Client: The target is a bacterial anaerobic benzoate catabolism transcriptional regulator, with this sequence: MNLHEIGHWIKANRRVKKLTQAEMAKKCGISRVTLGKLERGEFGNTSVIALYYLVKALGYEIDFKPIRNFGLPTLDEIAEAKANKT

The starting antibody Fv is: VH: QVQLVQSGAEVKKPGASVKVSCKASGYTPKPGVIHWVRQAPGQGLEWMGETHWNDPEVTYNEKFKGKATMTRDTSTSTAYMELSSLRSEDTAVYYCTIGIVLEKYENYWGQGTLVTVSS VL: DIVMTQTPLSLSVTPGQPASISCRSSQSLVDDDGYNLLEWYLQKPGQSPKLLIYKASDRASGVPDRFSGSGSGTGFTLKISRVEAEDVGVYYCFQTRQYPDTFGGGTKLEIK

This is the structural model for those sequences.
Amino acid sequence: MNLHEIGHWIKANRRVKKLTQAEMAKKCGISRVTLGKLERGEFGNTSVIALYYLVKALGYEIDFKPIRNFGLPTLDEIAEAKANKT
Amino acid sequence: QVQLVQSGAEVKKPGASVKVSCKASGYTPKPGVIHWVRQAPGQGLEWMGETHWNDPEVTYNEKFKGKATMTRDTSTSTAYMELSSLRSEDTAVYYCTIGIVLEKYENYWGQGTLVTVSS
Amino acid sequence: DIVMTQTPLSLSVTPGQPASISCRSSQSLVDDDGYNLLEWYLQKPGQSPKLLIYKASDRASGVPDRFSGSGSGTGFTLKISRVEAEDVGVYYCFQTRQYPDTFGGGTKLEIK
């Protein structure tokens, strides 16, 4: 996922929980300003600590995937797209 | 049970500084947003700004920039607000309050700290 | 800054009778997802404020169901269906739509 896609994923998951940005910020112990930036994909001037607690509050953990093939969809990306349609 | 306990009342002369503390107890301080609110004698509530346990961002009401400095220490679960260059119009009760969302929004207030500035 | 205007400034209510407090904002409090970012607080005499209502209509934990909030956009109402002696104090509306967060001027509720 690129940064913009991560931002949309954050917003979508917050909306599924039916929480305002302010409520989500309270759930994470982060600022509403930071949450707004993260949802817009603006990561360049935000705390990694804030992102960590946001992802944890959404019920996820940070994991790392190796980069496989620049410029083309990876098999993981194709498989993930198929799983999300079922 | 969540409690916010503030430091005791202070009497200061004009030009001095004061640092009000707000210790959160009754849980590990992972969630929550800490706000500071003032109430001048016989008057209403005024929002001053907020801090966050898990985010170094501090948001000030522009009215209090340069007057107030808000910090926190996550290891002691304590938020701080320092008021500088005190004037008589800074005489007020200063509250800390925390908003927490677990299942629902929960809100807790400190007991308030009276700061009196008199010559 | 969003200006929050409360009416009336005070009211006296016979116990058991309803009360209604209005709050008007200078700008819409509706966020991008359709939520109204308005809260109601009660400060009883000599006490710290206590949250009653959030998101305009959701009751906070432990708040009796005789308290209800309504409204949208720029106009909001707190209703007490049957006022009790313990409801005495100053009621504040509070917006979190736009920094700086702002309180209304307060409405004092008294028993007559």

Consultant: Every structure and every gain, loss or tie discussed here is a computational estimate, not a measurement.

Client: Do HC P56I and LC D33R make this a better binder?

Consultant: No, a far worse one by prediction, with no reliable pose. I number sequentially along each chain, marking antibody residues HC (heavy) or LC (light); unmarked residues are the target's. In the starting design, our baseline, HC Pro56 rests against Ser47, and LC Asp33 forms salt bridges with Arg14 and Arg15. An arginine facing those two would probably be repelled, though either mutation could be responsible.

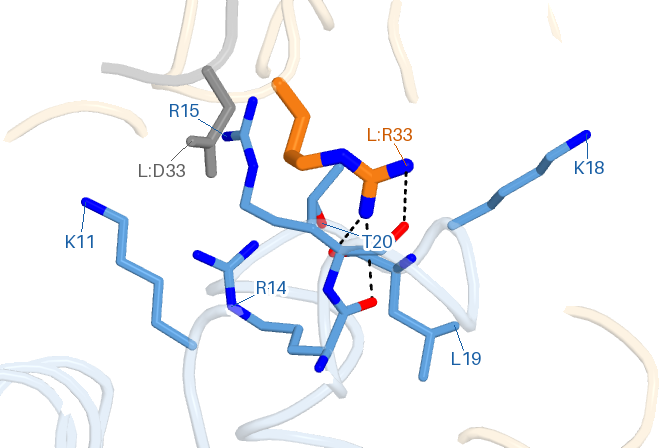
LC D33R near target Arg14 and Arg15, with the old side chain gray, the new one orange and target residues blue. Only one of the repeated predictions is pictured each time, with dashes for its possible hydrogen bonds; some don't hold up in repeat predictions, and the text doesn't count them.

Client: If we swap in HC T59N, LC Y54Q and LC K55S, does the binder hold on any differently?

Consultant: Yes, it is predicted to lose some hold. HC Asn59 gains a hydrogen bond to Ser31, and LC Gln54 one to Glu23. But LC Lys55 in CDR-L2 packs against Thr20 and forms a salt bridge with Glu23, which serine hardly reaches. The new bonds may not repay the lost charge pair.

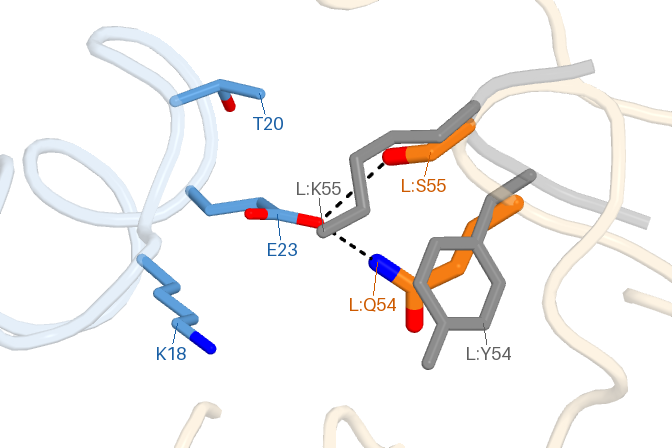
LC K55S and Y54Q beside target Thr20 and Glu23.

Client: Do HC N54R and HC L102E strengthen binding?

Consultant: No, predicted binding stays about the same, so the baseline stands. HC Arg54 keeps the asparagine's hydrogen bonds to the Cys28 and Gly29 backbone and its packing on Tyr53. HC Glu102 bonds to Lys27 through its backbone, as leucine does. Main-chain bonds can survive a change of side chain, which may explain the tie.

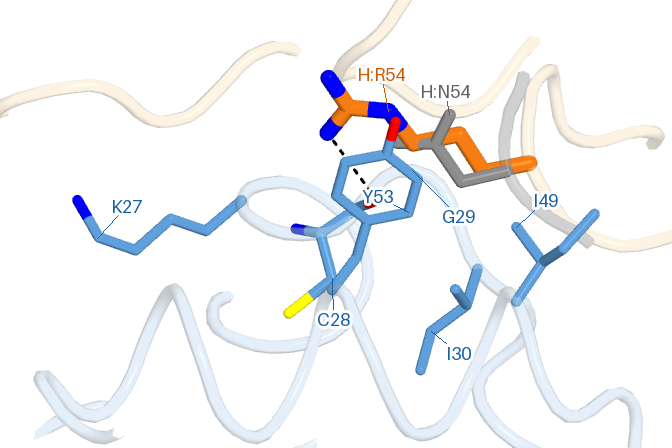
HC N54R with target Cys28, Gly29 and Tyr53.

Client: Describe the binding consequence of HC P56S with LC Y35G.

Consultant: Decline. The predicted drop is large, and the binder cannot be placed with confidence. In the baseline, LC Tyr35 hydrogen-bonds to the Lys18 backbone and lies against Thr20; glycine has no side chain for either job. Replacing HC Pro56 beside Ser47 may also loosen CDR-H2.

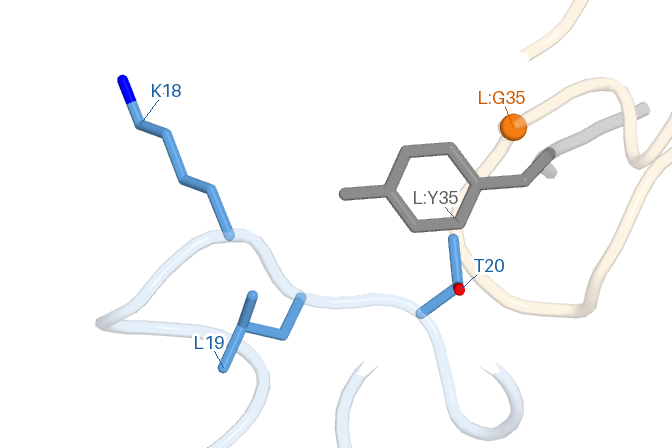
LC Y35G beside target Lys18, Leu19 and Thr20.

Client: Is this binder improved by HC V33W, HC D55N and LC Y99D?

Consultant: It appears not; predicted binding worsens sharply, and no credible complex emerges. Tryptophan may crowd the spot where HC Val33 meets Lys26. HC Asp55 hydrogen-bonds to Ser31 and Thr34, and asparagine trades one of its acceptors for a donor. Aspartate also removes the LC Tyr99 ring that covers Arg32 and Val33. I can't separate these effects.

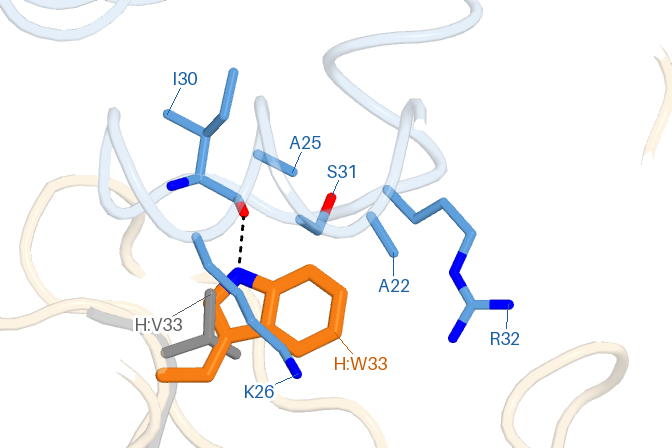
HC V33W near target Ala25, Lys26 and Arg32.

Client: Verdict on HC G32D with HC I100R?

Consultant: Detrimental, the predictions say. HC Gly32 in CDR-H1 makes a main-chain hydrogen bond with Lys26, while aspartate only grazes Lys26 and Gly29. HC Arg100 loses the isoleucine's faint contact with Lys26, and HC Val101 stops packing there too. The loops seem to shift around that lysine.

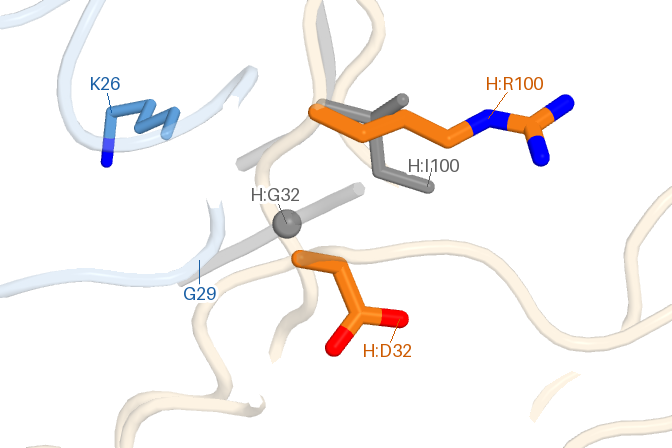
HC G32D and I100R with target Lys26 and Gly29.

Client: Do HC K30I, HC G99E and LC Y99F make a better binder?

Consultant: No, it is predicted to be about the same. HC Glu99 gains a salt bridge with Lys26, where glycine hardly touches. LC Phe99 gives up the tyrosine's hydrogen bond to Arg32 but still packs on Arg32 and Val33. HC position 30 has no steady contact either way. The new charge pair brings no net gain here, and the baseline stays.

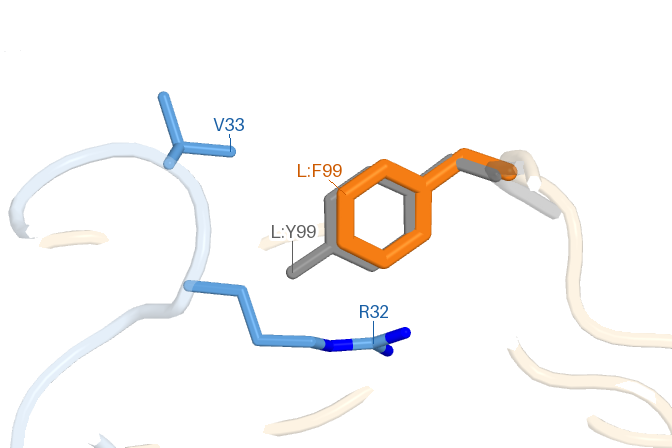
LC Y99F against target Arg32 and Val33.

Client: If we swap in HC K30I, HC N107Q and LC Y99F, does it hold on any differently?

Consultant: Yes, it is predicted to hold on better, and all three mutations enter the baseline. LC Phe99 again packs without the hydrogen bond, and neither HC position steadily touches the target. Nearby, HC Pro31 gains packing on Cys28, while HC Gly32 loses its bond to Lys26. These contacts don't explain the gain. The previous candidate shares two of the mutations, so adding HC N107Q, omitting HC G99E, or both may matter.

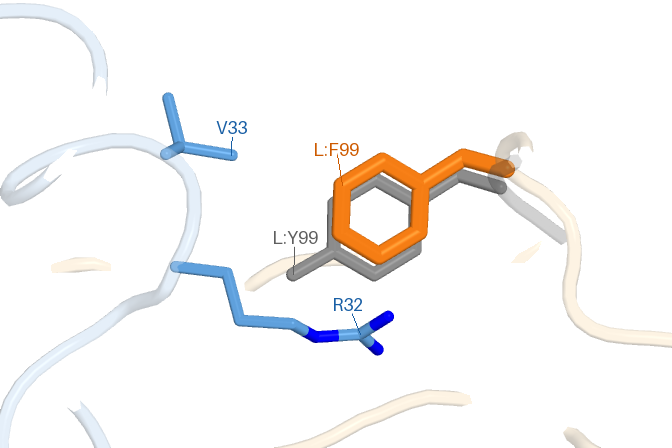
LC Y99F with target Arg32 and Val33.

Client: Do HC E103G, LC Q98S and LC F99Y strengthen binding?

Consultant: No, predicted binding gets weaker than the new baseline's. LC Tyr99 restores the hydrogen bond to Arg32, and the other two positions make no lasting contact before or after. However, HC Leu102 loses its backbone bond to Lys27, perhaps because the neighboring glycine makes CDR-H3 more flexible.

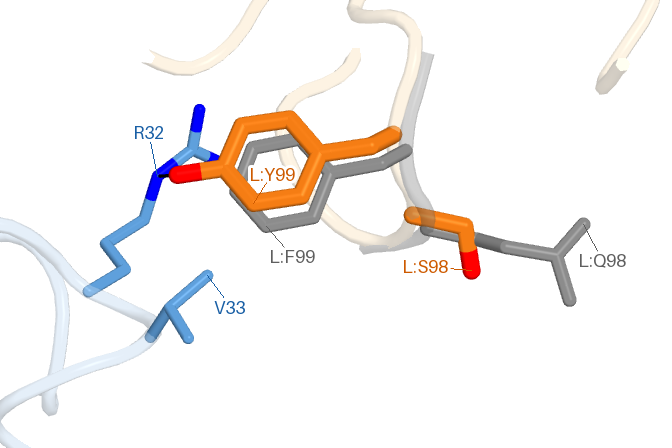
LC F99Y and Q98S near target Arg32 and Val33.

Client: What follows from HC G32A, HC L102F and LC D31T?

Consultant: Decline, and a steep one by prediction. HC Ala32 brushes Lys26 and Gly29 just as glycine does, HC Phe102 loses the backbone bond to Lys27, and LC Thr31 loses a faint contact with Thr20. Those changes seem small for such a drop. The loop may need a conformation that glycine adopts more easily.

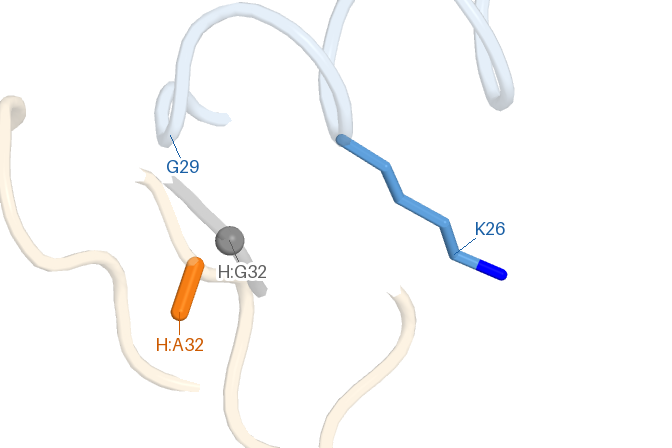
HC G32A next to target Lys26 and Gly29.

Client: Is the binder improved by HC G32S, HC D55N and HC P56I?

Consultant: It appears not; modelled binding is far worse, with no dependable placement. Besides replacing the glycine near Lys26, this alters two adjacent CDR-H2 residues: HC Asp55, which bonds to Thr34 and the Ser31 backbone, and HC Pro56, against Ser47. Each position has featured in an earlier loss, though never alone.

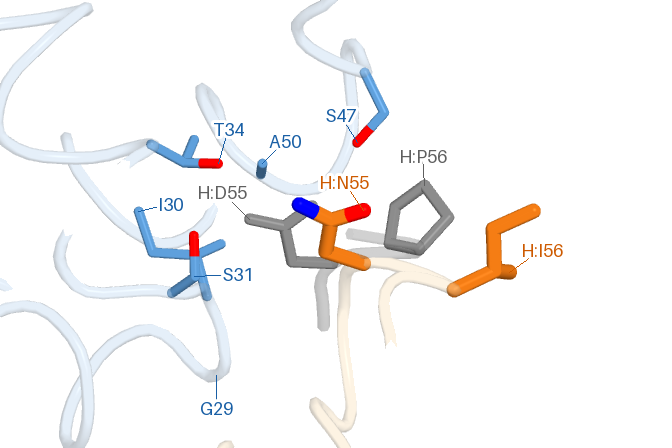
HC D55N and P56I near target Ser31, Thr34 and Ser47.

Client: Verdict on HC Y105S, LC Y35H and LC F99A?

Consultant: Predicted to be detrimental. All three aromatic side chains shrink. HC Ser105 loses the tyrosine's packing on Lys26, LC His35 keeps Thr20 but misses the bond to the Lys18 backbone, and LC Ala99 no longer reaches Arg32 or Val33. CDR-H3 also loses contacts with Lys27, so the cost is probably spread out.

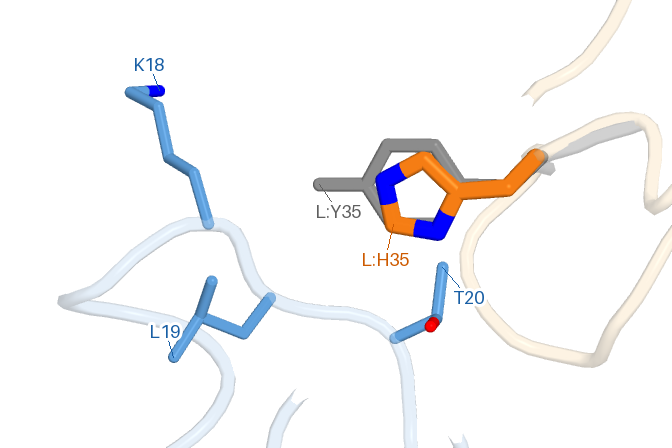
LC Y35H beside target Lys18, Leu19 and Thr20.

Client: Do HC G32N, HC W53L and HC V101T make it a better binder?

Consultant: No, the prediction is much worse. HC Asn32 gains hydrogen bonds to the Lys26 and Lys27 backbone, and HC Leu53 a main-chain bond with Gly29, which tryptophan only grazes. But where HC Val101 packs against Glu23, Lys26 and Lys27, threonine merely skims Lys26. Valine's nonpolar surface may better suit the hydrocarbon stems of those side chains.

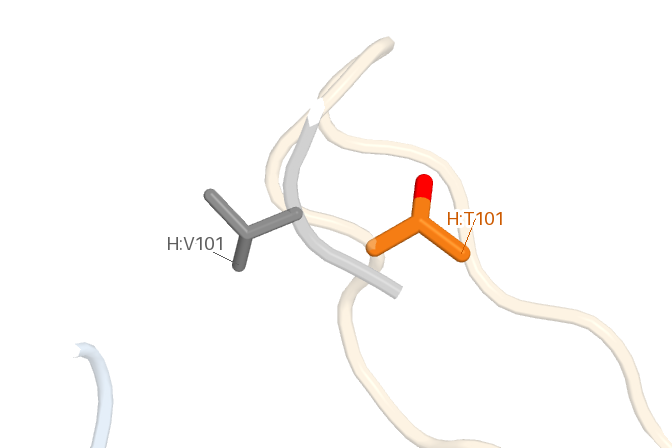
HC V101T, with the old binder laid onto the new pose and no target residue close enough to draw.

Client: If we swap in HC G32N, HC N54I and LC F99Q, does the hold change?

Consultant: Yes, it is expected to weaken. HC Ile54 adds packing on Ile30, Ile49 and Ala50, but loses the bond to the Cys28 backbone. LC Gln99 keeps Arg32 and lets go of Val33, while HC Asn32 stays as marginal as glycine. Contacts with Ser47 and Lys27 slip elsewhere, suggesting that the extra packing comes with a shifted fit.

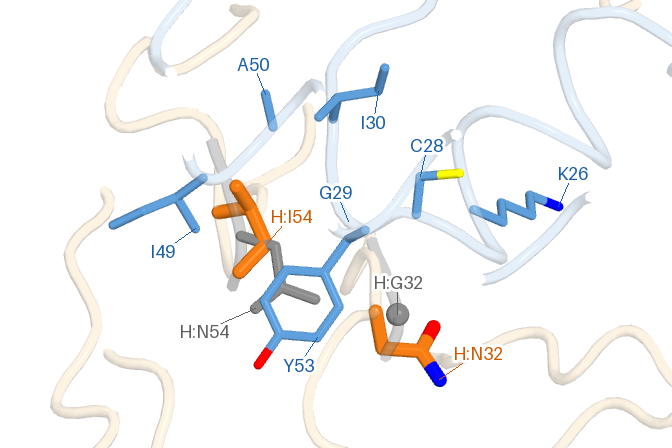
HC N54I and G32N among target Gly29, Ile30, Ile49, Ala50 and Tyr53.

Client: Do HC T59Y and LC K55A strengthen binding?

Consultant: No, predicted binding gets much weaker. HC Tyr59 packs on Ser31 and Val33, which threonine scarcely reaches, but LC Ala55 loses both Thr20 and the Glu23 salt bridge. Both candidates lacking this lysine fare worse, which suggests it matters, although both also change HC Thr59.

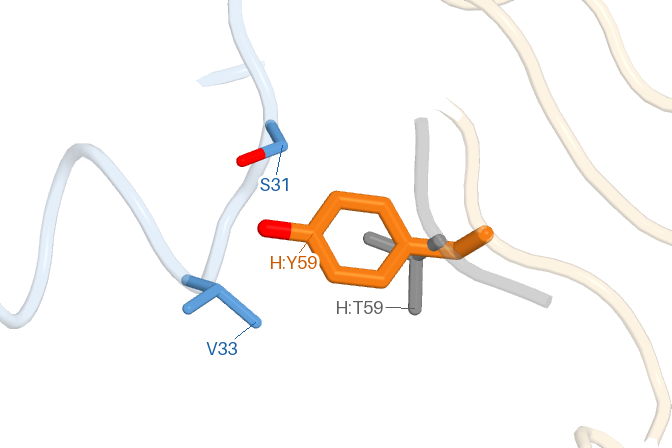
HC T59Y against target Ser31 and Val33.

Client: A verdict on HC P31L, HC H52D and HC Y105M?

Consultant: Decline. It is a large predicted loss, and the pose is too uncertain to read. The baseline packs HC Pro31 on Cys28, HC His52 on Ile30 and Ser31, and HC Tyr105 on Lys26. All three rings go at once, and a charged aspartate is plausibly a poor neighbor for Ile30.

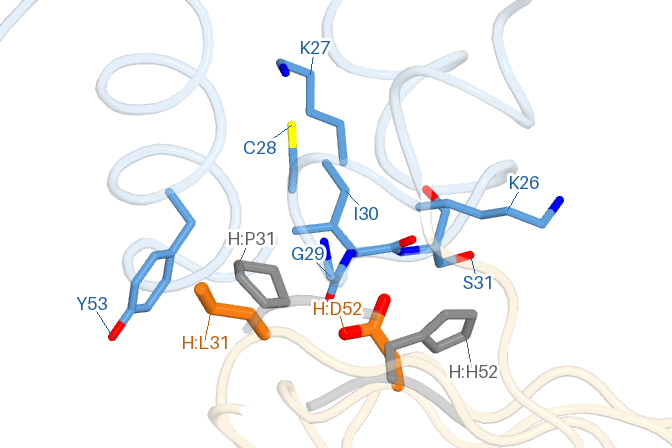
HC H52D and P31L, laid onto the earlier design's pose, near target Cys28, Ile30 and Ser31.

Client: Is the binder improved by HC H52Y and LC F99L?

Consultant: It appears so in the predictions, and both mutations join the baseline. HC Tyr52 packs on Ile30 and Ser31 as histidine does, and its larger ring may cover them better. LC Leu99 only brushes Arg32 and Val33, so phenylalanine's close packing seems dispensable. No new contact accounts for the gain, and neither mutation can take sole credit.

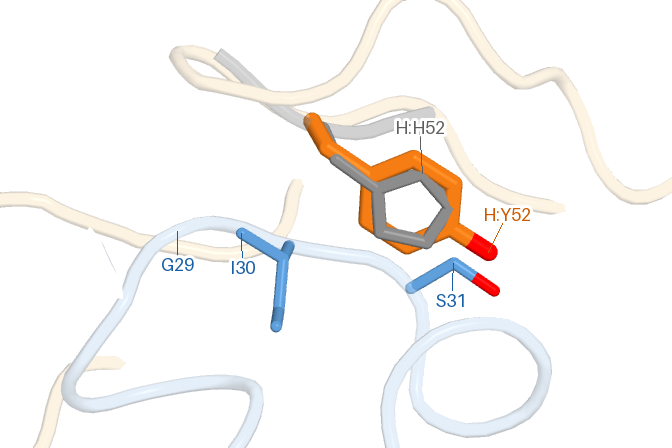
HC H52Y beside target Gly29, Ile30 and Ser31.

Client: Verdict on HC P31V with LC D33P?

Consultant: Detrimental, as modelled. HC Val31 packs on Lys27 instead of Cys28. LC Pro33 lies against Lys18, Leu19 and Thr20 but gives up the salt bridges with Arg14 and Arg15, and LC Tyr35 loses its bond to Lys18. LC Asp32 picks up Arg14, which apparently doesn't compensate.

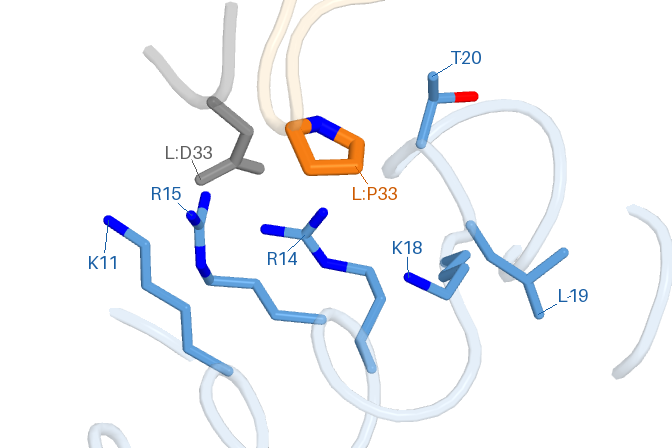
LC D33P near target Arg14, Arg15, Lys18, Leu19 and Thr20.

Client: Which design comes out best overall?

Consultant: The one carrying HC K30I, H52Y and N107Q, plus LC Y99L. It is predicted to bind better than the start, with moderate confidence in its interface. Its sequence is: VH: QVQLVQSGAEVKKPGASVKVSCKASGYTPIPGVIHWVRQAPGQGLEWMGETYWNDPEVTYNEKFKGKATMTRDTSTSTAYMELSSLRSEDTAVYYCTIGIVLEKYEQYWGQGTLVTVSS VL: DIVMTQTPLSLSVTPGQPASISCRSSQSLVDDDGYNLLEWYLQKPGQSPKLLIYKASDRASGVPDRFSGSGSGTGFTLKISRVEAEDVGVYYCFQTRQLPDTFGGGTKLEIK

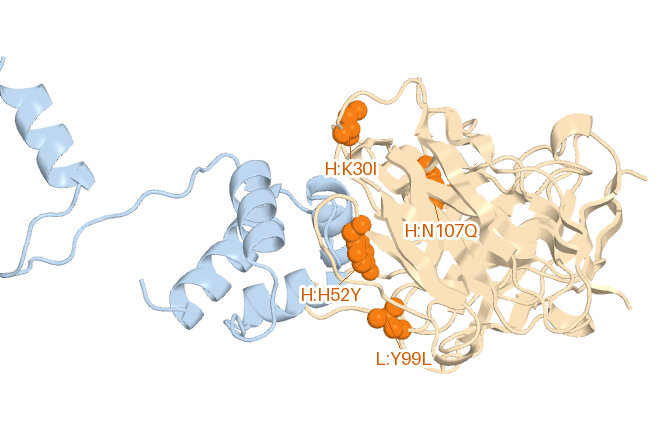
The whole final complex, with the target pale blue, the binder pale orange and side chains that differ from the start as orange spheres.

Client: So what does this target want from a binder?

Consultant: The predictions favor complementary charges: LC Asp33 facing Arg14 and Arg15, LC Lys55 facing Glu23, and HC Glu50 and LC Asp101 facing Arg32, though those last two are never varied.

They also favor a close fit along Cys28 to Thr34, with a ring such as tyrosine at HC 52, backbone hydrogen bonding from HC 54, aspartate at HC 55 and proline at HC 56. HC Val33, Val101 and Tyr105 supply packing around Lys26, while LC Tyr35 both covers Thr20 and bonds to the Lys18 backbone. LC 99 accepts phenylalanine or leucine, and HC 54 and 102 tolerate arginine and glutamate together.

Since mutations always come in groups, the cautions are inferences. Avoid removing or reversing the charges at LC 33 and 55, shrinking several aromatics at once, or replacing HC Pro31, Gly32, Asp55 or Pro56. An added hydrogen bond or extra packing is no guarantee of better predicted binding, especially when existing contacts are lost.